A tyrosine on one of the target's helices stands at the edge of a broad, leucine-rich patch, with an arginine and lysines along another side. The target is Myosin-3 from Helicobacter pylori, possibly a single domain of it, and the binder is a 72-residue minibinder with four helices. Every structure described here is computed, and every gain, loss or tie is an estimate rather than a measurement.

Target sequence: MEVKDRLNFNFVATTHSAMDLIASVLSDSKYYLESLYNRASQELSDKRSDKGEKLAELFDLLFEYIKDSKFERLKEPSAYDHSCKTLYPEQNTSQKMRRVVLRGYMYDKKIACYTIVDMGS

Starting binder: QSLREVIESALRLIESSGEDDDIFRLLLELAIAVAARAPSDPEKRRKIERAFSEFSPEIGRIFRRFVRAANQ

The predicted pose of the binder on its target:
Amino acid sequence: MEVKDRLNFNFVATTHSAMDLIASVLSDSKYYLESLYNRASQELSDKRSDKGEKLAELFDLLFEYIKDSKFERLKEPSAYDHSCKTLYPEQNTSQKMRRVVLRGYMYDKKIACYTIVDMGS
Amino acid sequence: QSLREVIESALRLIESSGEDDDIFRLLLELAIAVAARAPSDPEKRRKIERAFSEFSPEIGRIFRRFVRAANQ
Repeated sequence: MEVKDRLNFNFVATTHSAMDLIASVLSDSKYYLESLYNRASQELSDKRSDKGEKLAELFDLLFEYIKDSKFERLKEPSAYDHSCKTLYPEQNTSQKMRRVVLRGYMYDKKIACYTIVDMGS
Repeated sequence: QSLREVIESALRLIESSGEDDDIFRLLLELAIAVAARAPSDPEKRRKIERAFSEFSPEIGRIFRRFVRAANQ
């Protein structure tokens, strides 16, 4: 289900079933955490944006409190591996990893969001 | 005061935000979801509220009101 369809659902539900709206939002943490992660990634890779680090901090904070047992945080990698993607698409993955920018996570035993790493070049 | 009133306030904010402010809408919906599951520790609740407020004071206020209503 696309983000646009989620927003349209929320608007349609507003006048008649406020409690159904709350129940829908509470039951779909997979969608909202993934959406927050992906938006943080977009803002972190935009050099003109100052929102990426704050969104990433919000994600880290919220992952602790609204996740269920299907959510598992990826371990911090010591080197670029199959669980990673580069902060900027042009970066060279054969170089030494400079830093982990945002740790990814698994949902239901599959990678949902890759760990974002800065390779420094 | 009531959960319904808080929800109606949040929905009016969504309606007034315009279609090009999808970060605002995502964060508002997320604040509602988190508030319903807010931790019992007051320090952790304040930390979450502060994080939302840094994006929008309105979202921070909705979070706080929702937490109060959910803990009734």

Each variant is made from the working design, the best binder up to that point, and compared with it. All mutations are in the binder.

## Glu29 and Ala33

In helix 2, Glu29 lies against the target's Leu7 and Tyr32, and Ala33 against its Val25. What happens with Glu29 to Arg plus Ala33 to Glu?

Result: Predicted binding is weaker, and the starting design stays. Arg29 keeps only the target's Tyr32, while Glu33 leaves Val25 and hydrogen-bonds to the target's Ser29. Those bonds may not repay the cost of putting a charge beside a hydrophobic patch, but either mutation could be responsible.

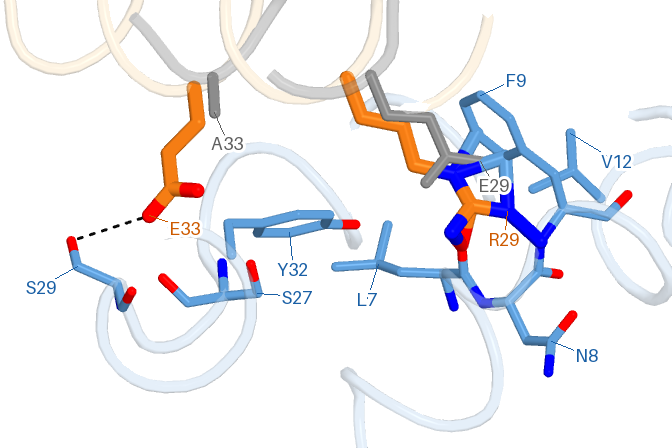
Glu29 to Arg and Ala33 to Glu, with old side chains in gray, new ones in orange, and target residues including Leu7, Ser29 and Tyr32 in blue. Only one of the repeated predictions is pictured each time, with dashes for its possible hydrogen bonds; the discussion ignores those that don't recur across predictions.

## Asp22

Asp22 in helix 2 forms a salt bridge with the target's Arg39. How does Asp22 to Ser fare?

Result: Predicted binding is about the same, and Asp22 is retained. Serine hydrogen-bonds to the same arginine, which suggests that a neutral polar partner can stand in for a charged one here.

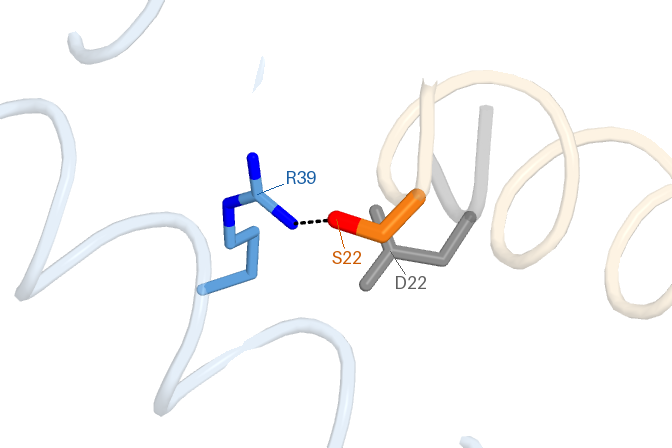
Asp22 to Ser beside the target's Arg39.

## Leu11

Leu11 in helix 1 has no consistent contact with the target. What does Leu11 to Glu do?

Result: The variant is predicted to bind more tightly and becomes the working design. Glu11 has no consistent partner either, but the binder shifts: its Ile32 gains the target's Leu21, while its Leu3 and Ala36 lose the target's Ile22 and Leu26, respectively. These contacts do not clearly explain the gain.

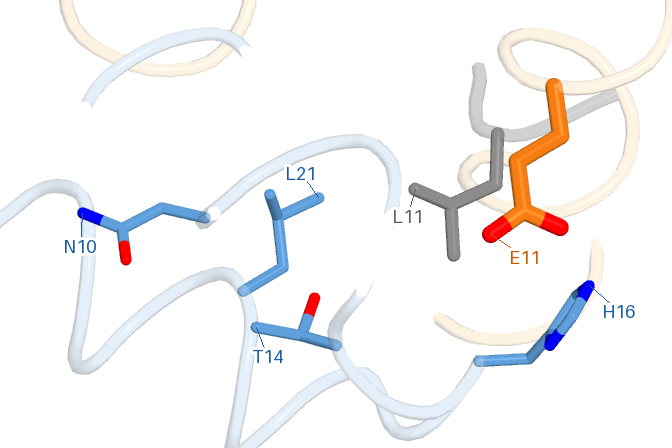
Leu11 to Glu, with the target's Asn10, Thr14, His16 and Leu21.

## Ile32 and Phe52

Ile32 in helix 2 rests on the target's Leu21 and Val25, and Phe52 in helix 3 on its Leu58. What follows from Ile32 to Tyr with Phe52 to Asp?

Result: The pair is computed to be strongly unfavorable and is dropped. The binder can no longer be placed reliably on the target. Aspartate is probably a poor neighbor for leucine, and tyrosine may crowd its site, though their effects cannot be separated.

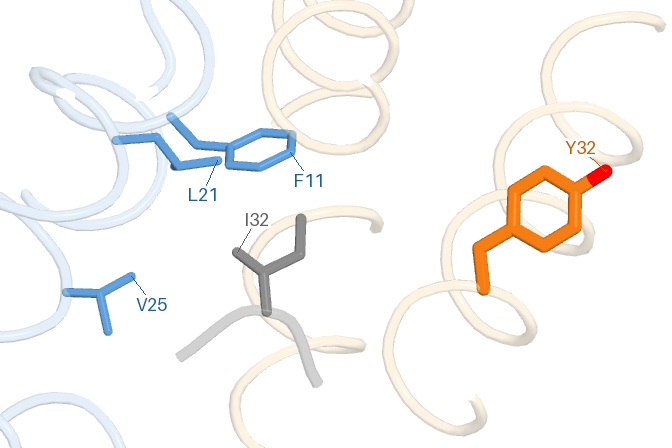
Ile32 to Tyr, overlaid on the earlier design's pose, with the target's Phe11, Leu21 and Val25.

## Phe52

With the ring of Phe52 lying on the target's Leu58, what is the effect of Phe52 to Leu alone?

Result: This variant is predicted to bind more weakly, so phenylalanine stays. Leucine still reaches Leu58, but the binder moves, bringing its Phe55 onto the target's Lys51 and taking its Ile32 off the target's Leu21. A smaller, branched side chain may fill the space less well than a flat ring.

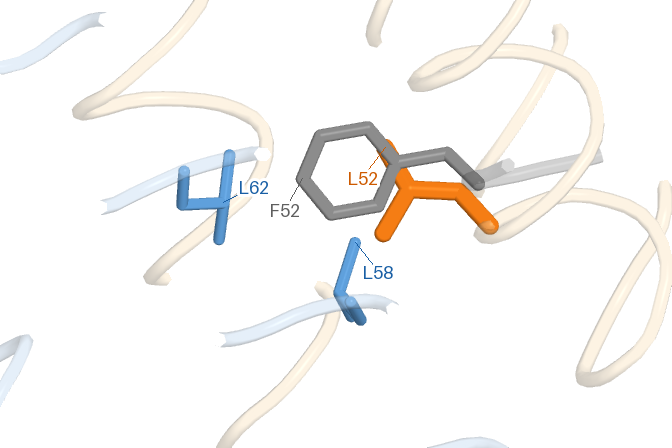
Phe52 to Leu beside the target's Leu58 and Leu62.

## Phe52 again

Methionine is hydrophobic, unbranched and flexible. How does Phe52 to Met fare at the same contact with the target's Leu58?

Result: Predicted binding is much weaker, with no dependable model of the complex, and Phe52 remains. Since leucine and methionine both fall short, the position seems to need the size or rigidity of the ring as well as its hydrophobicity.

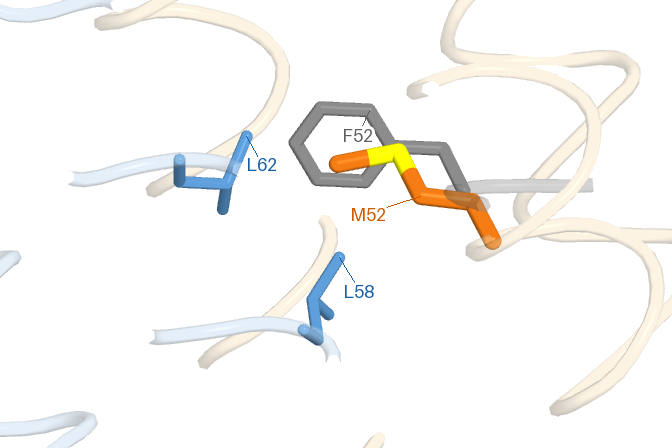
Phe52 to Met, with the target's Leu58 and Leu62.

## Leu26 and Ala33

On helix 2, Leu26 meets the target's Ser35 and Arg39, and Ala33 its Val25 and Tyr32. What comes of Leu26 to Tyr together with Ala33 to Leu?

Result: The variant is inferior by the score and is set aside. Tyr26 hydrogen-bonds to the backbone of the target's Leu36, and Leu33 adds a contact with the target's Leu26. However, the binder shifts and its Ile32 loses the target's Leu21. The extra bulk may keep the helix from seating as before.

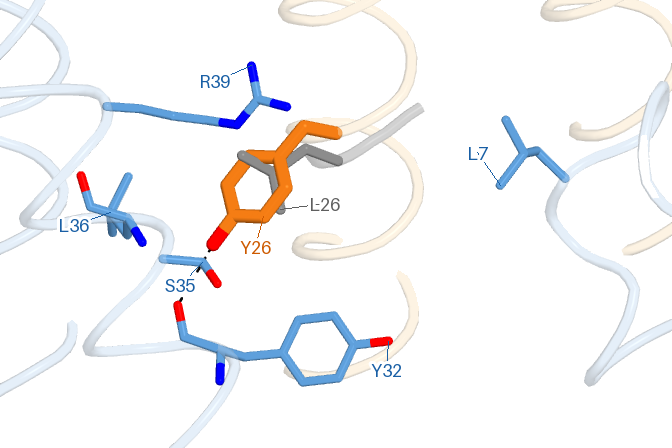
Leu26 to Tyr among target residues including Ser35, Leu36 and Arg39.

## Arg37

Arg37 in helix 2 now only grazes the target's Leu26, Ser29 and Lys67. What does Arg37 to His bring?

Result: The mutation is computed to be roughly neutral and is not adopted. Histidine settles against the target's Leu26. The binder's Leu3 regains the target's Ile22, while its Ile32 loses the target's Leu21, so gains and losses may cancel.

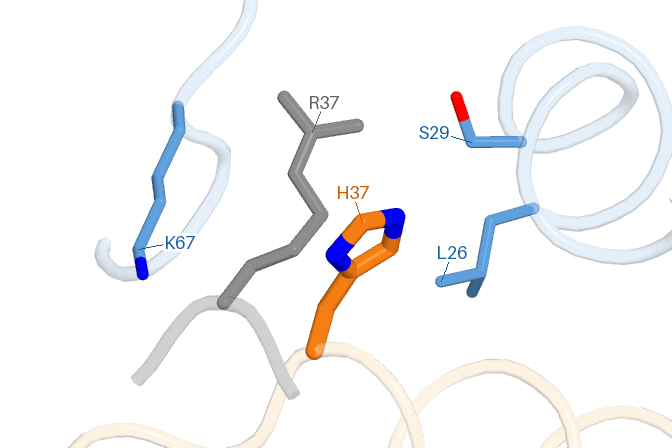
Arg37 to His near the target's Leu26, Ser29 and Lys67.

## Ile48

Ile48 in helix 3 nestles among the target's Leu61, Leu62 and Tyr65. How does Ile48 to Leu, a swap between isomers, turn out?

Result: Predicted binding is weaker, and isoleucine is kept. The new side chain holds on to the target's leucines but loses Tyr65. The position of the branch probably matters for reaching that ring.

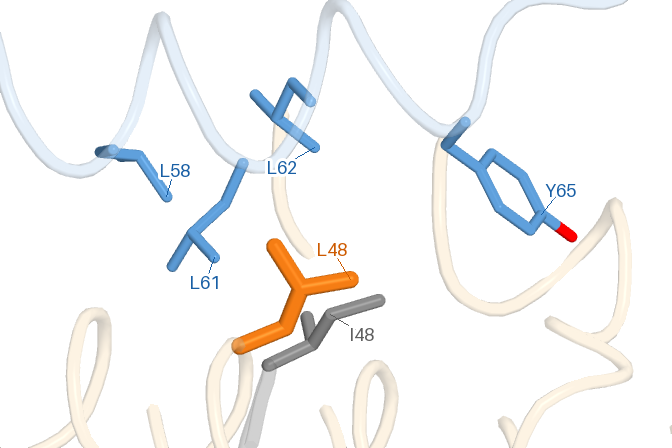
Ile48 to Leu, with the target's Leu58, Leu61, Leu62 and Tyr65.

## Val34

Val34 in helix 2 touches the target's Leu62. What is the effect of Val34 to Gln?

Result: The two designs are about level by the score, and Val34 stays. Glutamine still touches Leu62 as the binder adjusts its position, perhaps using the nonpolar stem of its side chain.

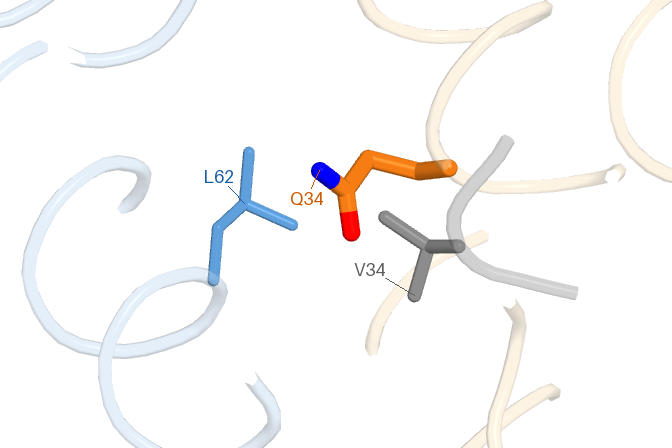
Val34 to Gln beside the target's Leu62.

## Ile23

Early in helix 2, Ile23 lies against the target's Arg39, Glu43 and Lys51. What happens with Ile23 to Trp?

Result: The mutation is computed to be unfavorable and is discarded. Tryptophan keeps Arg39 and Lys51 but loses Glu43, and the binder sits differently. Its large ring system may fit awkwardly among these charged side chains.

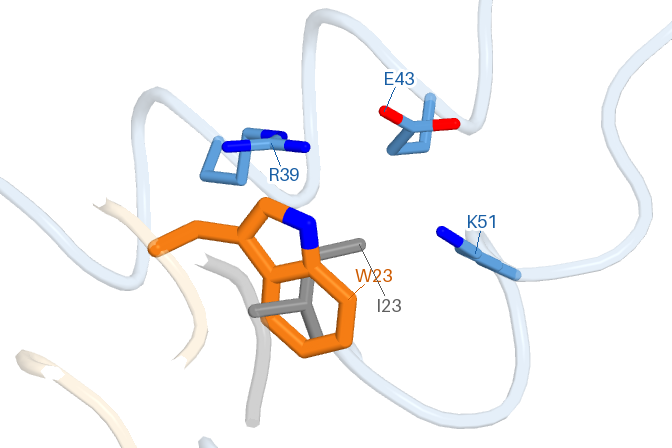
Ile23 to Trp, with the target's Arg39, Glu43 and Lys51.

## Arg61

Arg61 in helix 4 has no regular partner on the target. How does Arg61 to Ser fare?

Result: Predicted binding is stronger, and Ser61 joins Glu11 in the working design. The binder repositions, yet serine has no regular partner either, so the contacts offer no explanation. Removing a positive charge could act indirectly.

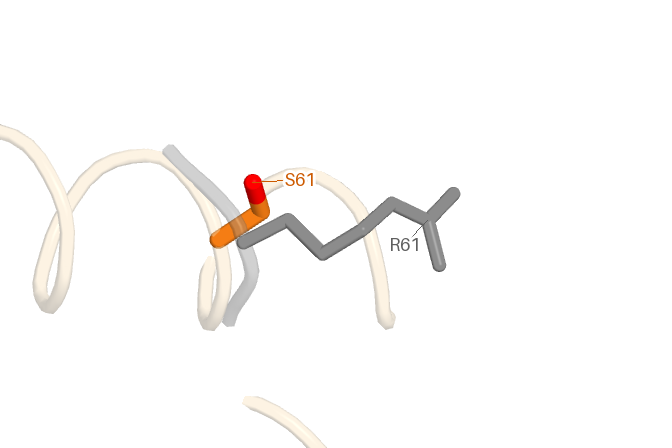
Arg61 to Ser, with no target residue near enough to be drawn.

## Ile32

In the new working design, Ile32 in helix 2 no longer touches the target consistently. What does Ile32 to Val do?

Result: Predicted binding hardly changes, so Ile32 remains. Valine just brushes the target's Val25, and a shift brings the binder's Arg37 against the target's Leu26. Trimming a loosely engaged side chain apparently costs little.

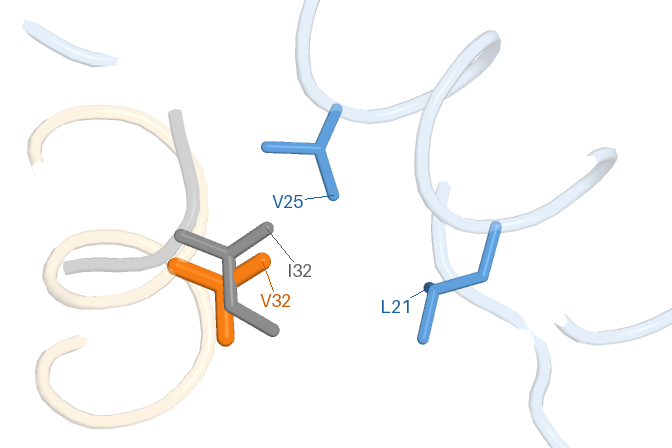
Ile32 to Val near the target's Leu21 and Val25.

## Lys47 and Phe52

In helix 3, Lys47 lightly touches the target's Leu61 and Tyr65, while Phe52 still covers its Leu58. What comes of Lys47 to Tyr with Phe52 to Pro?

Result: The variant is far inferior by the score and is rejected. No reliable binding arrangement emerges. Proline removes the ring and tends to break helices, making it the likelier cause given the other losses at position 52, although Tyr47 is not tested alone.

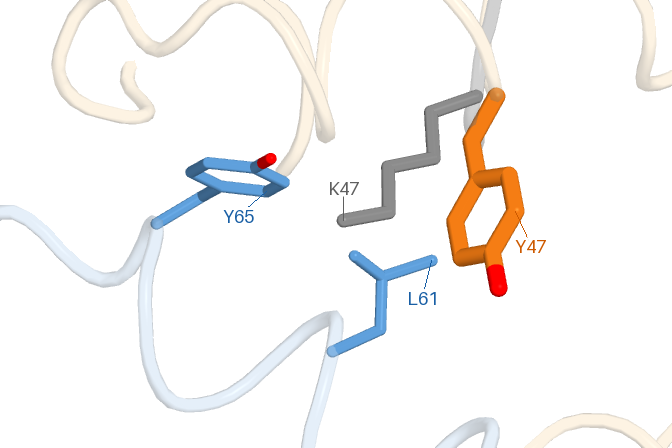
Lys47 to Tyr, superimposed on the earlier design's pose, with the target's Leu61 and Tyr65.

## Ile7 and Ile23

Ile7 in helix 1 now lacks a stable target contact, and Ile23 in helix 2 leans on the target's Arg39. What follows from Ile7 to Ala plus Ile23 to Leu?

Result: The variant is predicted to bind more tightly, and both mutations enter the working design. Ala7 fits against the target's Ala18 and Ile22, and Leu23 keeps Arg39. As the binder shifts, its Glu29 gains the target's Leu21 and Val25, and its Val34 the target's Ile66. The small alanine may let helix 1 approach more closely, but neither mutation can be credited alone.

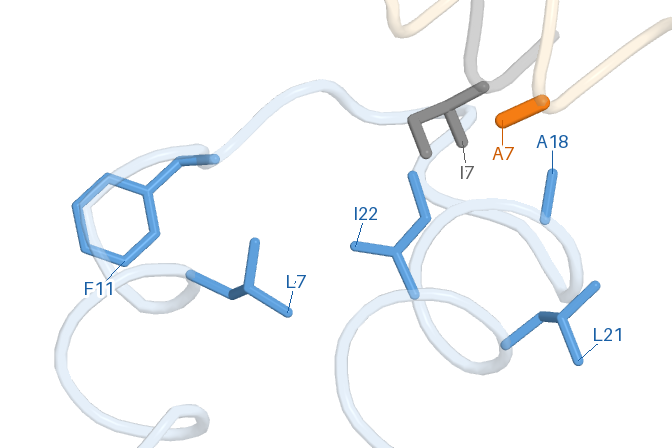
Ile7 to Ala among target residues including Ala18, Leu21 and Ile22.

## Pro39

Pro39, in the loop between helices 2 and 3, sits against the target's Tyr65. How does Pro39 to Ile turn out?

Result: Predicted binding is far weaker, and proline stays. The variant's position on the target is too uncertain to assign contacts. Proline often stacks well on aromatic rings and restricts the backbone, so both the contact and the shape of the loop may suffer.

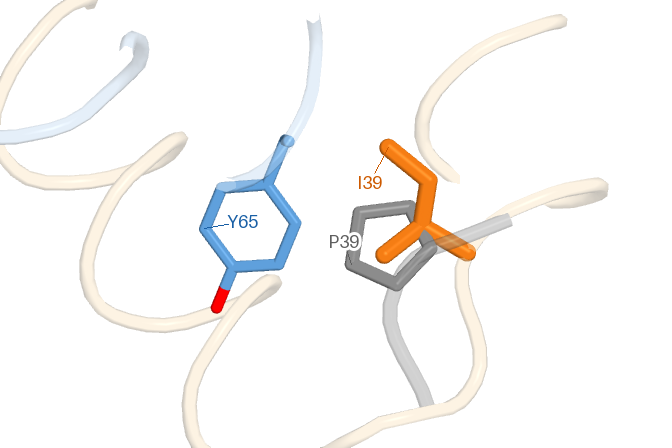
Pro39 to Ile, overlaid on the earlier design's pose, beside the target's Tyr65.

## Arg4 and Phe55

Arg4 in helix 1 skims the target's Asn10, Val12 and Thr14, while Phe55 in helix 3 rests on its Lys54 and Leu55. What happens with Arg4 to Leu and Phe55 to Gln?

Result: The pair is computed to be unfavorable and is not kept. Leu4 makes only glancing contact with the target's Ala18 and Ile22, as does Gln55 with its Lys54, Leu55 and Leu58. The binder's Glu29 and Ala36 also lose the target's Val25 and Leu26, respectively. Lost aromatic packing is a plausible cause, though Leu4 may contribute.

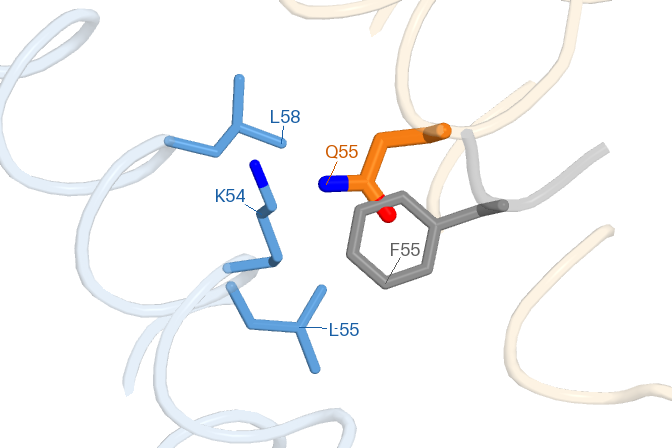
Phe55 to Gln, with the target's Lys54, Leu55 and Leu58.

## What does this target want from a binder?

The best design overall combines Ile7 to Ala, Leu11 to Glu, Ile23 to Leu and Arg61 to Ser. It is predicted to bind much more tightly than the starting binder, and its interface is modelled with confidence. In this complex, Glu11 hydrogen-bonds to the target's Ser17.

Final binder: QSLREVAESAERLIESSGEDDDLFRLLLELAIAVAARAPSDPEKRRKIERAFSEFSPEIGSIFRRFVRAANQ

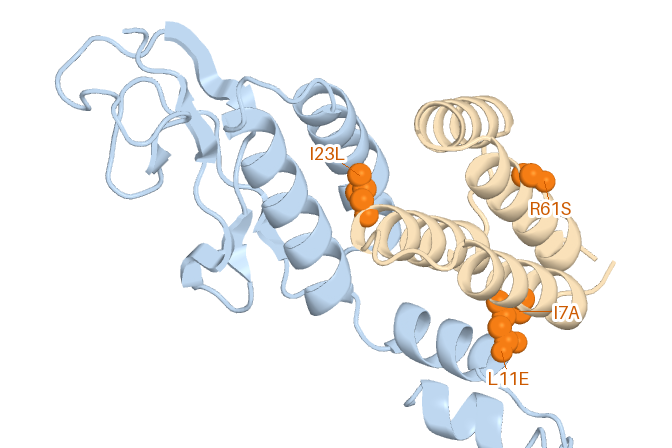
The whole final complex, with the target in pale blue, the binder in pale orange and the side chains that differ from the start as orange spheres.

The predictions favor closely fitted hydrophobic side chains along the target helix bearing Leu58, Leu61, Leu62 and Tyr65. On the binder, the clearest preferences are proline at 39, isoleucine at 48 and phenylalanine at 52, with less direct support for phenylalanine at 55. Helix 2 adds the untested Leu30, along with Val34, where glutamine is tolerated, and Ile32, where valine serves about as well.

Alanine appears to suit binder positions 7 and 33, facing the target's Ala18, Ile22 and Val25, although that evidence comes from paired mutations. Near the target's Arg39, the predictions accept aspartate or serine at binder position 22 and favor a medium-sized aliphatic residue at 23. They also favor glutamate at 11 and serine at 61, for reasons that remain uncertain.

The predictions argue against replacing the binder's loop proline or Phe52, altering the branching at 48, or adding bulk at 23, and more tentatively at 26 and 33. Extra hydrogen bonds do not by themselves ensure stronger predicted binding.